# Mutating a minibinder against a Fic/DOC family protein

The target is a bacterial Fic/DOC family protein from Pseudomonadota, or possibly one domain of it.

Target sequence: MASLITADRKRLLAPPKAGPISYRLFELLPMMPRFSVEHVRQRLETTFPTANAAVNLLEDLGILAELTGQKKNRVYSYQAYVELLSR

Starting minibinder, 78 residues: DLEDLLEEFKALVSMVNLKIKQGTPISEDRFESVSEIAQAIIDQIEKDPELLKKYPDDLELAKSFQKSVKEHFEKQNQ

The predicted pose of the binder on its target:
């Protein structure tokens, strides 16, 4: 578990560097098994577009996966971490 | 706030532009999400004359990026 989180944190710090909201979101992921962009907005006390940008960046890095396949009410997960917990 | 959004956006632009350069396909969902983020920036800056004065380069980046990602998405679907 720690090695997964450490490796993914290194990817956030590599160019292009993640923004501050992306980094704060990453540090919350072990505590949020499933979440929406609106949950991120609330938890980080930011705006919806900013939360959405952070979620998209982490998804682009392969850290987050969208679970529903829907265009609305999208649900995200740090899927590699969730899978480790289920072992 | 807009400064946080712009910082997140610039990181996202860098990542997506690398994919465009490499010819890597983007999903419809990805295209729509990044376009929506770019549009939110455009809308916020264009609404406010003070922001328009302060962030003209960021506005142009958002518009240029939105156009580039749309063109890439449309090409991959030919």

The site includes target residues K17 to S22, a helical face between F48 and D60, and the loop residues K71, R74 and Y76. The binder meets it with helices 1 and 2. All structures and binding outcomes here are computed, and none is measured. Each design mutates the current lead, initially the starting binder, and is compared with it.

## Helix 2 and the target's helical face

Binder E28 forms a salt bridge with target K71, and binder S33 grazes target N52 and N56. What is the verdict on E28→W + S33→Y?

Unfavourable, with weaker predicted binding. The binder cannot be placed reliably. Losing a charge pair or crowding the surface with two large rings could be responsible.

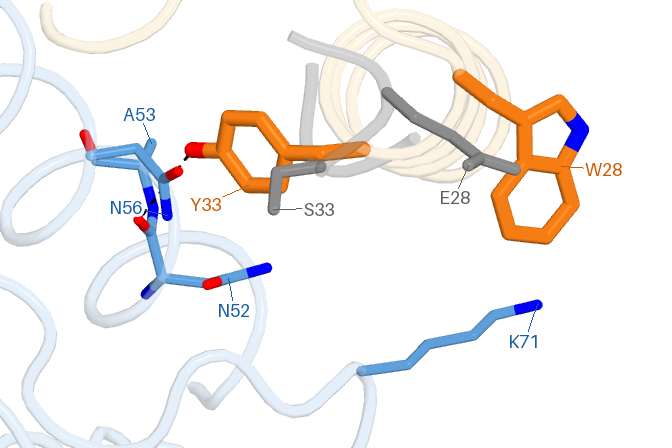
E28→W + S33→Y near target N52, N56 and K71, with old side chains gray, new ones orange and target residues blue. Throughout, dashed lines are the polar contacts of just the one model drawn; the discussion ignores those that don't recur across predictions.

Binder E8 rests against target G19 and I21 and hydrogen-bonds to the I21 and S22 backbone and the S22 side chain. Binder I37 packs against target N52, A53 and N56. Is E8→H + I37→Q better, worse or the same?

Far worse, the prediction says, with no dependable binding arrangement. Histidine probably cannot reproduce the hydrogen bonds of glutamate's carboxylate, though the polar glutamine may share the blame.

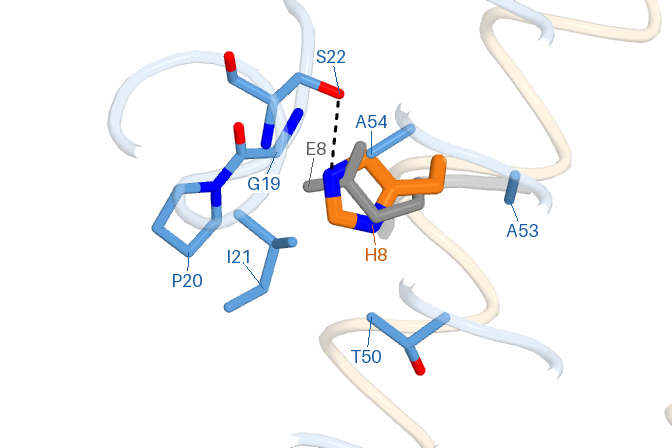
E8→H beside target G19, I21 and S22.

Binder E32 also pairs with target K71. Can E32→Y + I37→Q, which again replaces the isoleucine against target N52, A53 and N56, out-bind the current lead?

No, it is predicted to fall short, and its position is uncertain. The loss is smaller than in the previous design, which shares I37→Q, hinting that E8→H costs more than E32→Y.

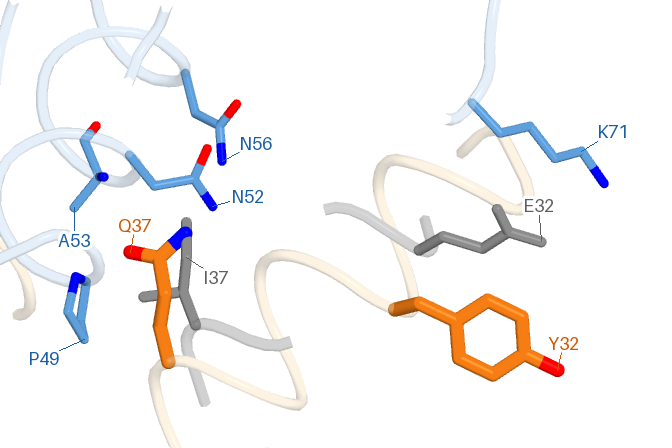
E32→Y + I37→Q with target N52, A53, N56 and K71.

Binder V34 only brushes target N56. What is the verdict on V34→Y?

Favourable: predicted binding improves, and this becomes the current lead. The tyrosine lies against target D60 and hydrogen-bonds to it. Its length and hydroxyl probably let it reach a partner that valine cannot.

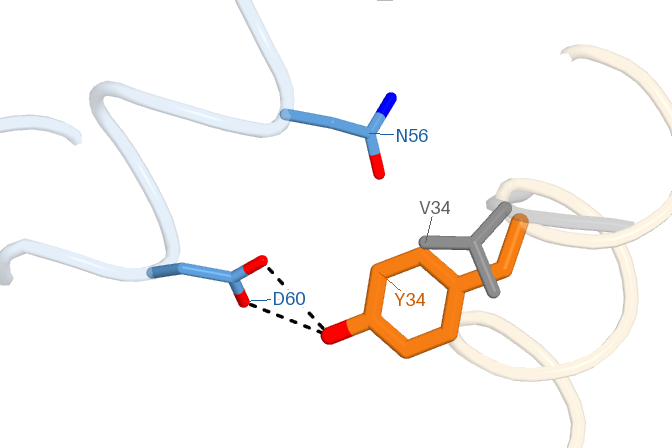
V34→Y with target N56 and D60.

## Helix 1 and the charged rim

Binder L5 packs against target P49 and T50, E7 against target P20, and A40 against target P49, while E32 pairs with target K71. Is L5→R + E7→K + E32→D + A40→L better, worse or the same?

Worse, as modelled. The binder shifts: its R5 and L40 meet target T47, its K7 stays on target P20, and both salt bridges to target K71 vanish. The larger side chains near target P49 may push it out of register.

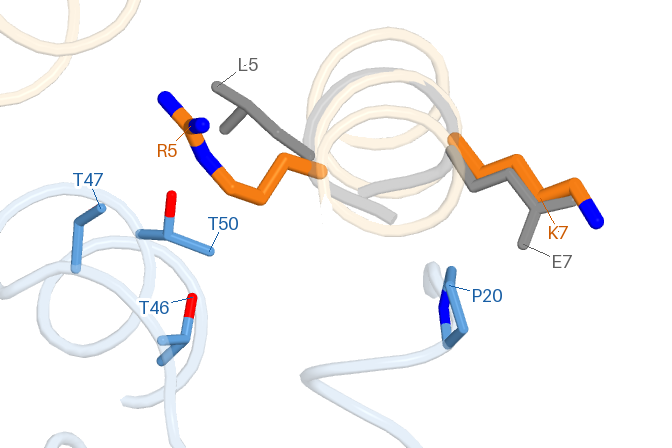
L5→R + E7→K near target P20, T47 and T50, with the old binder laid onto the new pose.

Binder E8 hydrogen-bonds to target I21 and S22, K19 pairs with target D60, D29 skims the loop around target K71, and I37 lies on target N52, A53 and N56. Can E8→F + K19→E + D29→N + I37→R out-bind the current lead?

No, it is predicted to fall far short, with no trustworthy placement. Phenylalanine lacks polar side-chain atoms, and binder E19 could repel target D60, but these effects cannot be separated.

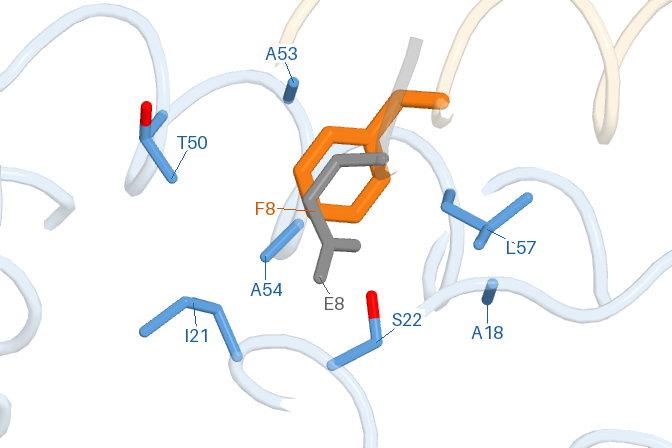
E8→F among target I21, S22, A53 and L57.

Binder F31 has no consistent contact with the target. What is the verdict on F31→L?

Neutral: predicted binding is about the same, so the current lead stays. Leucine makes no steady contact either, and a new hydrogen bond from binder K19 to the target D60 backbone brings no clear benefit.

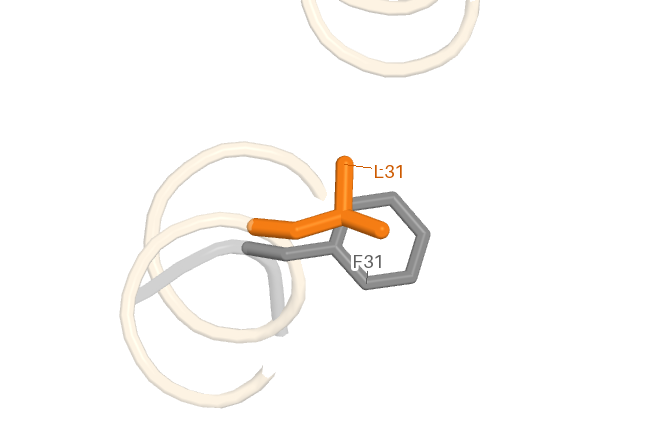
F31→L, with no target residue close enough to draw.

Binder L12 packs against target N56 and L57, E28 pairs with target K71, S33 hydrogen-bonds to target R74, and I37 covers target N52, A53 and N56. Is L12→K + E28→K + S33→G + I37→V better, worse or the same?

Far worse in the prediction, which yields no reliable arrangement. Possible causes include a charge on a hydrophobic contact, repulsion from target K71, and a glycine that loosens helix 2.

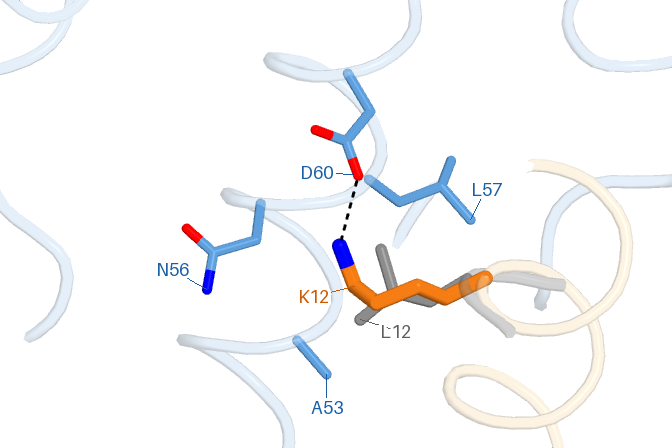
L12→K near target A53, N56, L57 and D60.

Binder V16 grazes target D60, and binder T24 sits in a loop without steady target contact. Can V16→P + T24→I out-bind the current lead?

Yes, it is predicted to, and both mutations are carried forward. Neither adds a direct contact. Binder L12 gains target A53, while binder M15 leaves target L57 and L61 and binder K19 loses its salt bridge. Proline may reshape helix 1, but the contacts do not explain the gain.

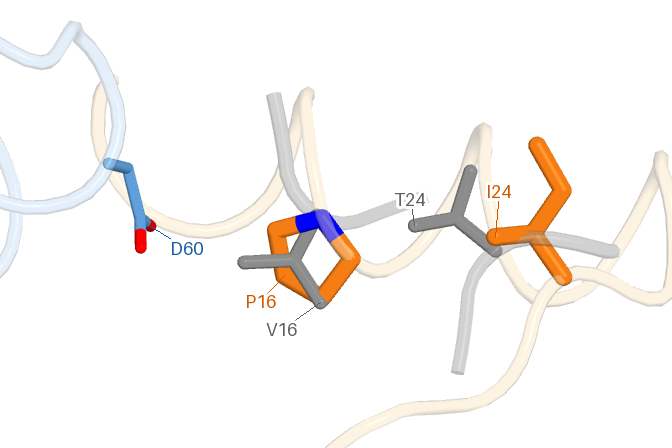
V16→P + T24→I, with target D60.

Binder L5 touches target P49 and T50, L12 touches target A53, N56 and L57, E32 pairs with target K71, and Y34 bonds to target D60. What is the verdict on L5→I + L12→P + E32→D + Y34→K?

Strongly unfavourable, with much weaker predicted binding and no dependable placement. A second proline in helix 1 is a plausible culprit, since it removes both leucine's packing and a backbone hydrogen-bond donor.

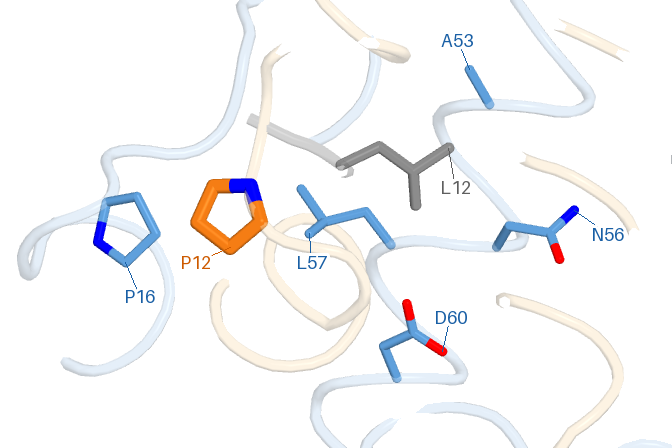
L12→P near target A53, N56 and L57, with the variant laid onto the earlier design's pose.

Binder E7 lies against target P20, and binder M15 against target D60. Is E7→M + M15→H better, worse or the same?

Worse, by prediction. Binder M7 keeps target P20, and binder H15 meets target P16, L57 and L61. Elsewhere, binder E32 loses its salt bridge and binder S33 trades target R74 for N52. The ring's new contacts apparently do not pay for the rearrangement.

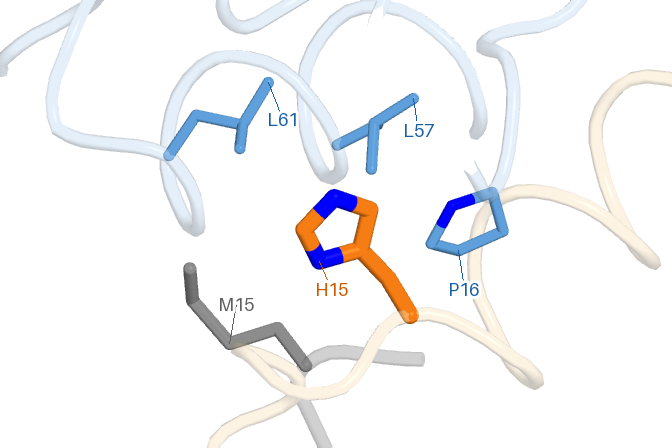
M15→H with target P16, L57 and L61, the old binder laid onto the new pose.

## Around target S22, N56 and R74

Binder D4 grazes target I21 and T50, E8 hydrogen-bonds to target I21 and S22, E28 pairs with target K71, and Y34 bonds to target D60. Can D4→N + E8→F + E28→R + Y34→N out-bind the current lead?

No, its predicted binding falls far short. Binder N4 packs on target I21, and binder F8 fits among target I21, S22, T50, A53, A54 and L57. However, the polar bonds from binder positions 8, 28 and 34 are gone, and extra packing seems a poor substitute.

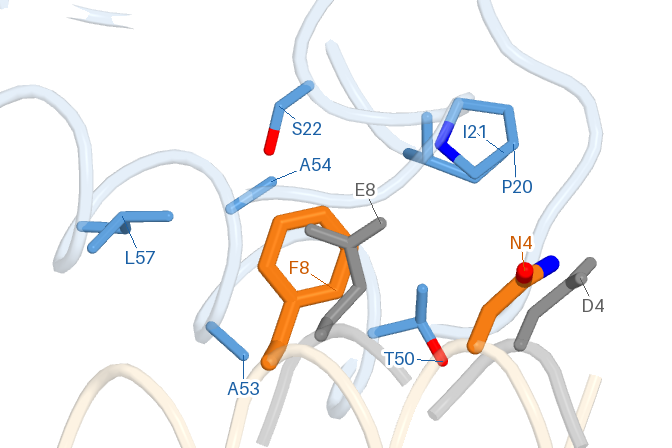
D4→N + E8→F with target I21, S22, T50 and L57.

Binder R30 hydrogen-bonds to target N56 and pairs with target E59 and D60. Binder S14 touches target P16, E32 pairs with target K71, and Q44 grazes target P49. What is the verdict on S14→G + R30→S + E32→R + Q44→S?

Neutral, with predicted binding about unchanged and the current lead retained. Binder S30 only brushes target D60, binder R32 puts a like charge near target K71, and the other two make no steady contact. The contacts do not explain the tie, but the lost salt bridges appear dispensable here.

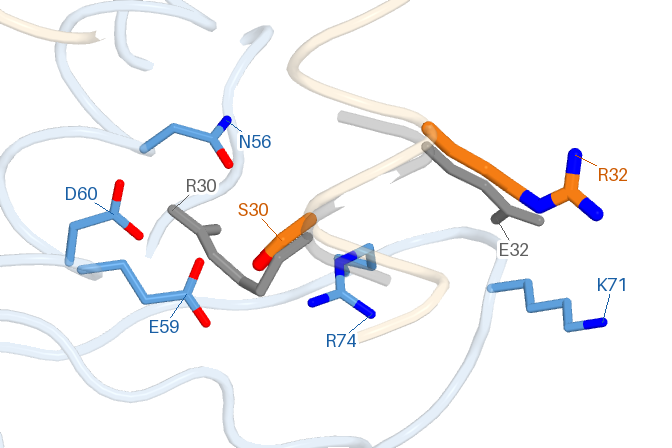
R30→S + E32→R with target N56, E59, D60 and K71.

Binder E8 bonds to target I21 and S22, L12 packs on target A53, N56 and L57, M15 touches target D60, and R30 engages target N56, E59 and D60. Is E8→A + L12→R + M15→L + R30→F better, worse or the same?

Far worse, as computed, and the binder has no reliable position. Since the previous design tolerates losing binder R30, suspicion falls more on positions 8 and 12.

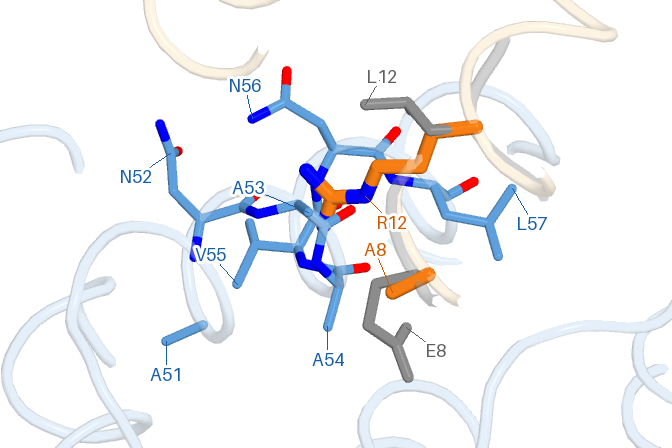
E8→A + L12→R near target A53, N56 and L57, with the variant laid onto the earlier design's pose.

Binder D4 skims target I21 and T50, L12 rests on target A53, N56 and L57, R30 engages target N56, E59 and D60, and E32 pairs with target K71. Can D4→F + L12→K + R30→K + E32→D out-bind the current lead?

No, it is predicted to fall far short. Binder K30 and D32 preserve the salt bridges, and binder F4 packs on target P20 and I21. Binder K12 bonds to target N56 and D60 but abandons target A53 and L57, and that lost hydrophobic packing is a likely cost.

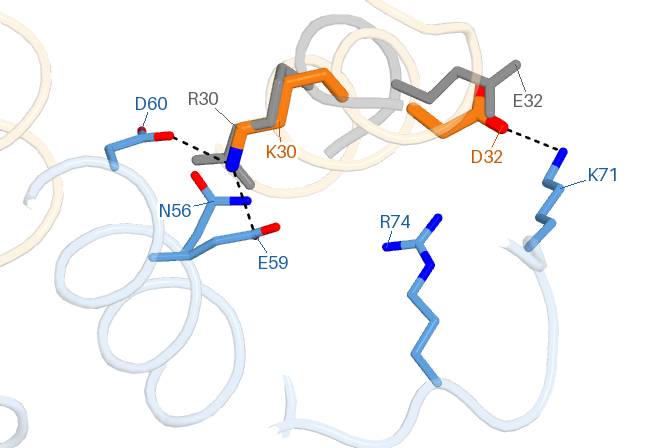
R30→K + E32→D with target N56, E59, D60 and K71.

Binder L5 packs on target P49 and T50, S14 touches target P16, D29 pairs with target R74, and E36 grazes target F48 and N52. What is the verdict on L5→I + S14→A + D29→E + E36→Q?

Favourable: predicted binding improves, and all four enter the current lead. Binder E29 both pairs and packs with target R74, Q36 reaches target P49, and E8 gains packing on target S22 and A54. Binder I5 and A14 touch less than their predecessors, and Y34 loses its hydrogen bond. Glutamate's extra reach may help, but no mutation can be credited alone.

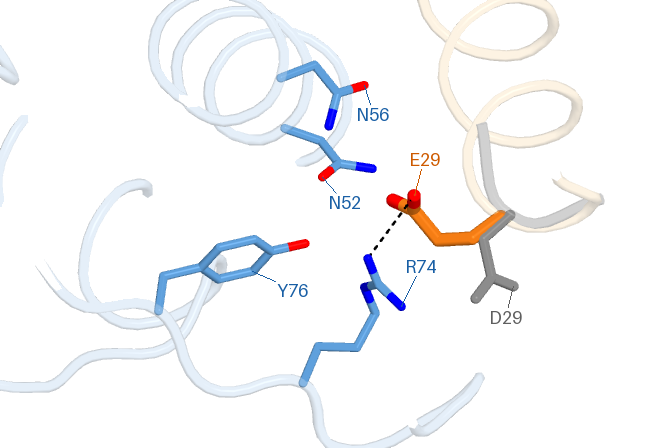
D29→E near target R74 and Y76, with the old binder laid onto the new pose.

## The surface around target A53

Binder L12 now packs against target A53 and L57. Is L12→M better, worse or the same?

Worse, according to the prediction. Methionine keeps target A53 but misses L57, and binder R30 loses its bond to the target N56 backbone. Being hydrophobic is apparently insufficient, and leucine's branched shape probably fits better.

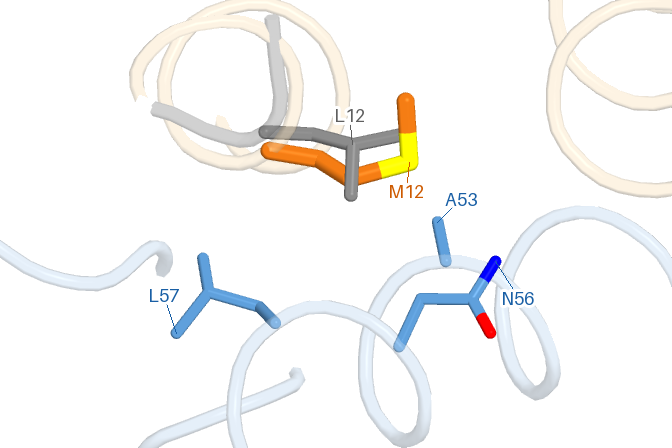
L12→M with target A53, N56 and L57.

Binder E8 packs against target G19, I21, S22 and A54 and retains its hydrogen bonds to target I21 and S22. Can E8→Y out-bind the current lead?

No, it is predicted to fall far short, with no dependable placement. This single mutation isolates position 8. A bulky ring with one hydroxyl probably cannot replace a carboxylate that accepts hydrogen bonds from neighbouring backbone amides.

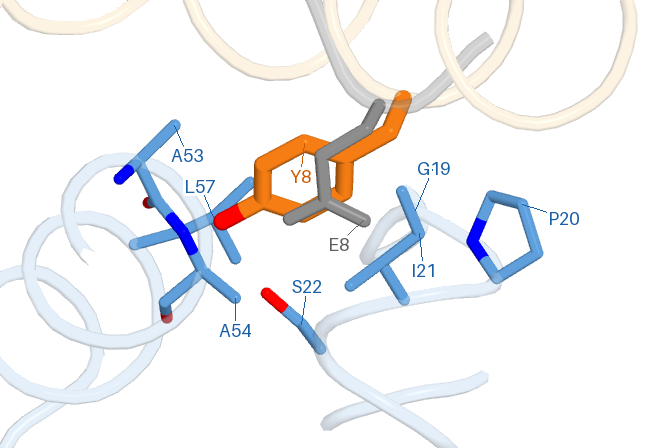
E8→Y near target I21, S22 and A54, with the variant laid onto the earlier design's pose.

Binder S33 hydrogen-bonds to target N52 and N56, and binder I37 packs on target P49. What is the verdict on S33→Q + I37→F?

Strongly unfavourable, with much weaker predicted binding. Binder Q33 touches target A53 and N56 without serine's hydrogen bonds, and binder F37 spreads over target P49, T50 and A53. The added bulk may disturb helix 1, where binder E8 loses target A54 and binder L12 loses target L57.

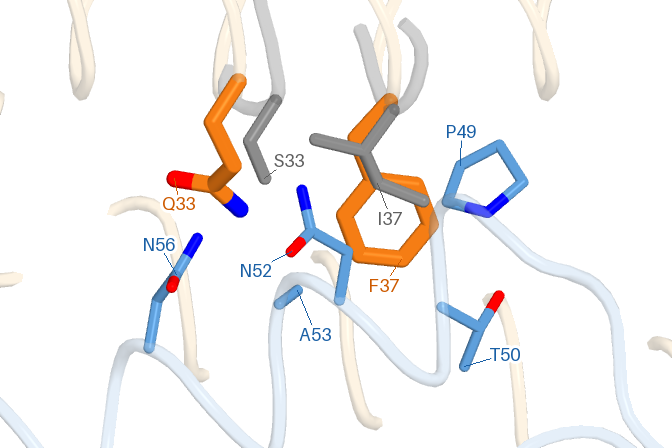
S33→Q + I37→F with target P49, N52, A53 and N56.

## What this target wants

The best design carries L5→I + S14→A + V16→P + T24→I + D29→E + V34→Y + E36→Q. It is predicted to bind far better than the starting binder, and its interface is modelled with confidence.

Final sequence: DLEDILEEFKALVAMPNLKIKQGIPISEERFESYSQIAQAIIDQIEKDPELLKKYPDDLELAKSFQKSVKEHFEKQNQ

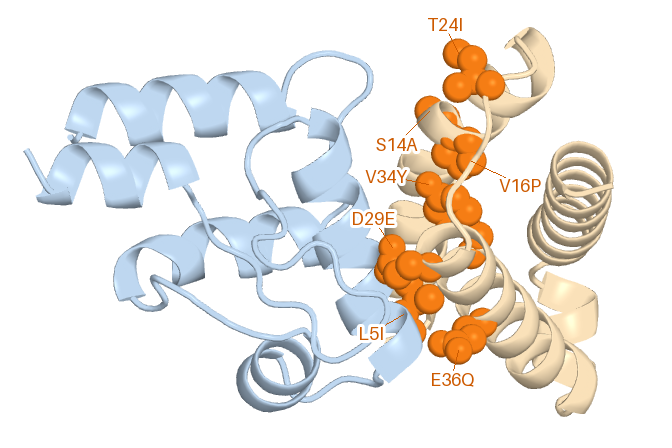
The final complex, with the target pale blue, the binder pale orange and side chains that differ from the start as orange spheres.

Above all, the predictions favour glutamate at binder position 8, hydrogen-bonded to target I21 and S22, and leucine at 12, against target A53 and L57. Every design replacing either loses ground, including the single mutations.

On helix 2 they favour a small polar S33 facing target N52 and N56 and a moderately sized hydrophobic I37 on target P49, though both are changed only in combinations. Acidic binder residues 28 and 29 complement target K71 and R74. Tyrosine beats valine at binder position 34, although its bond to target D60 does not persist. Binder R30 suits target E59 and D60, but it and binder E32 seem replaceable.

The predictions discourage rings at binder position 8, charge or proline at 12, and extra bulk at 33 and 37 together. Added contacts do not appear to make up for disturbing binder E8 and L12.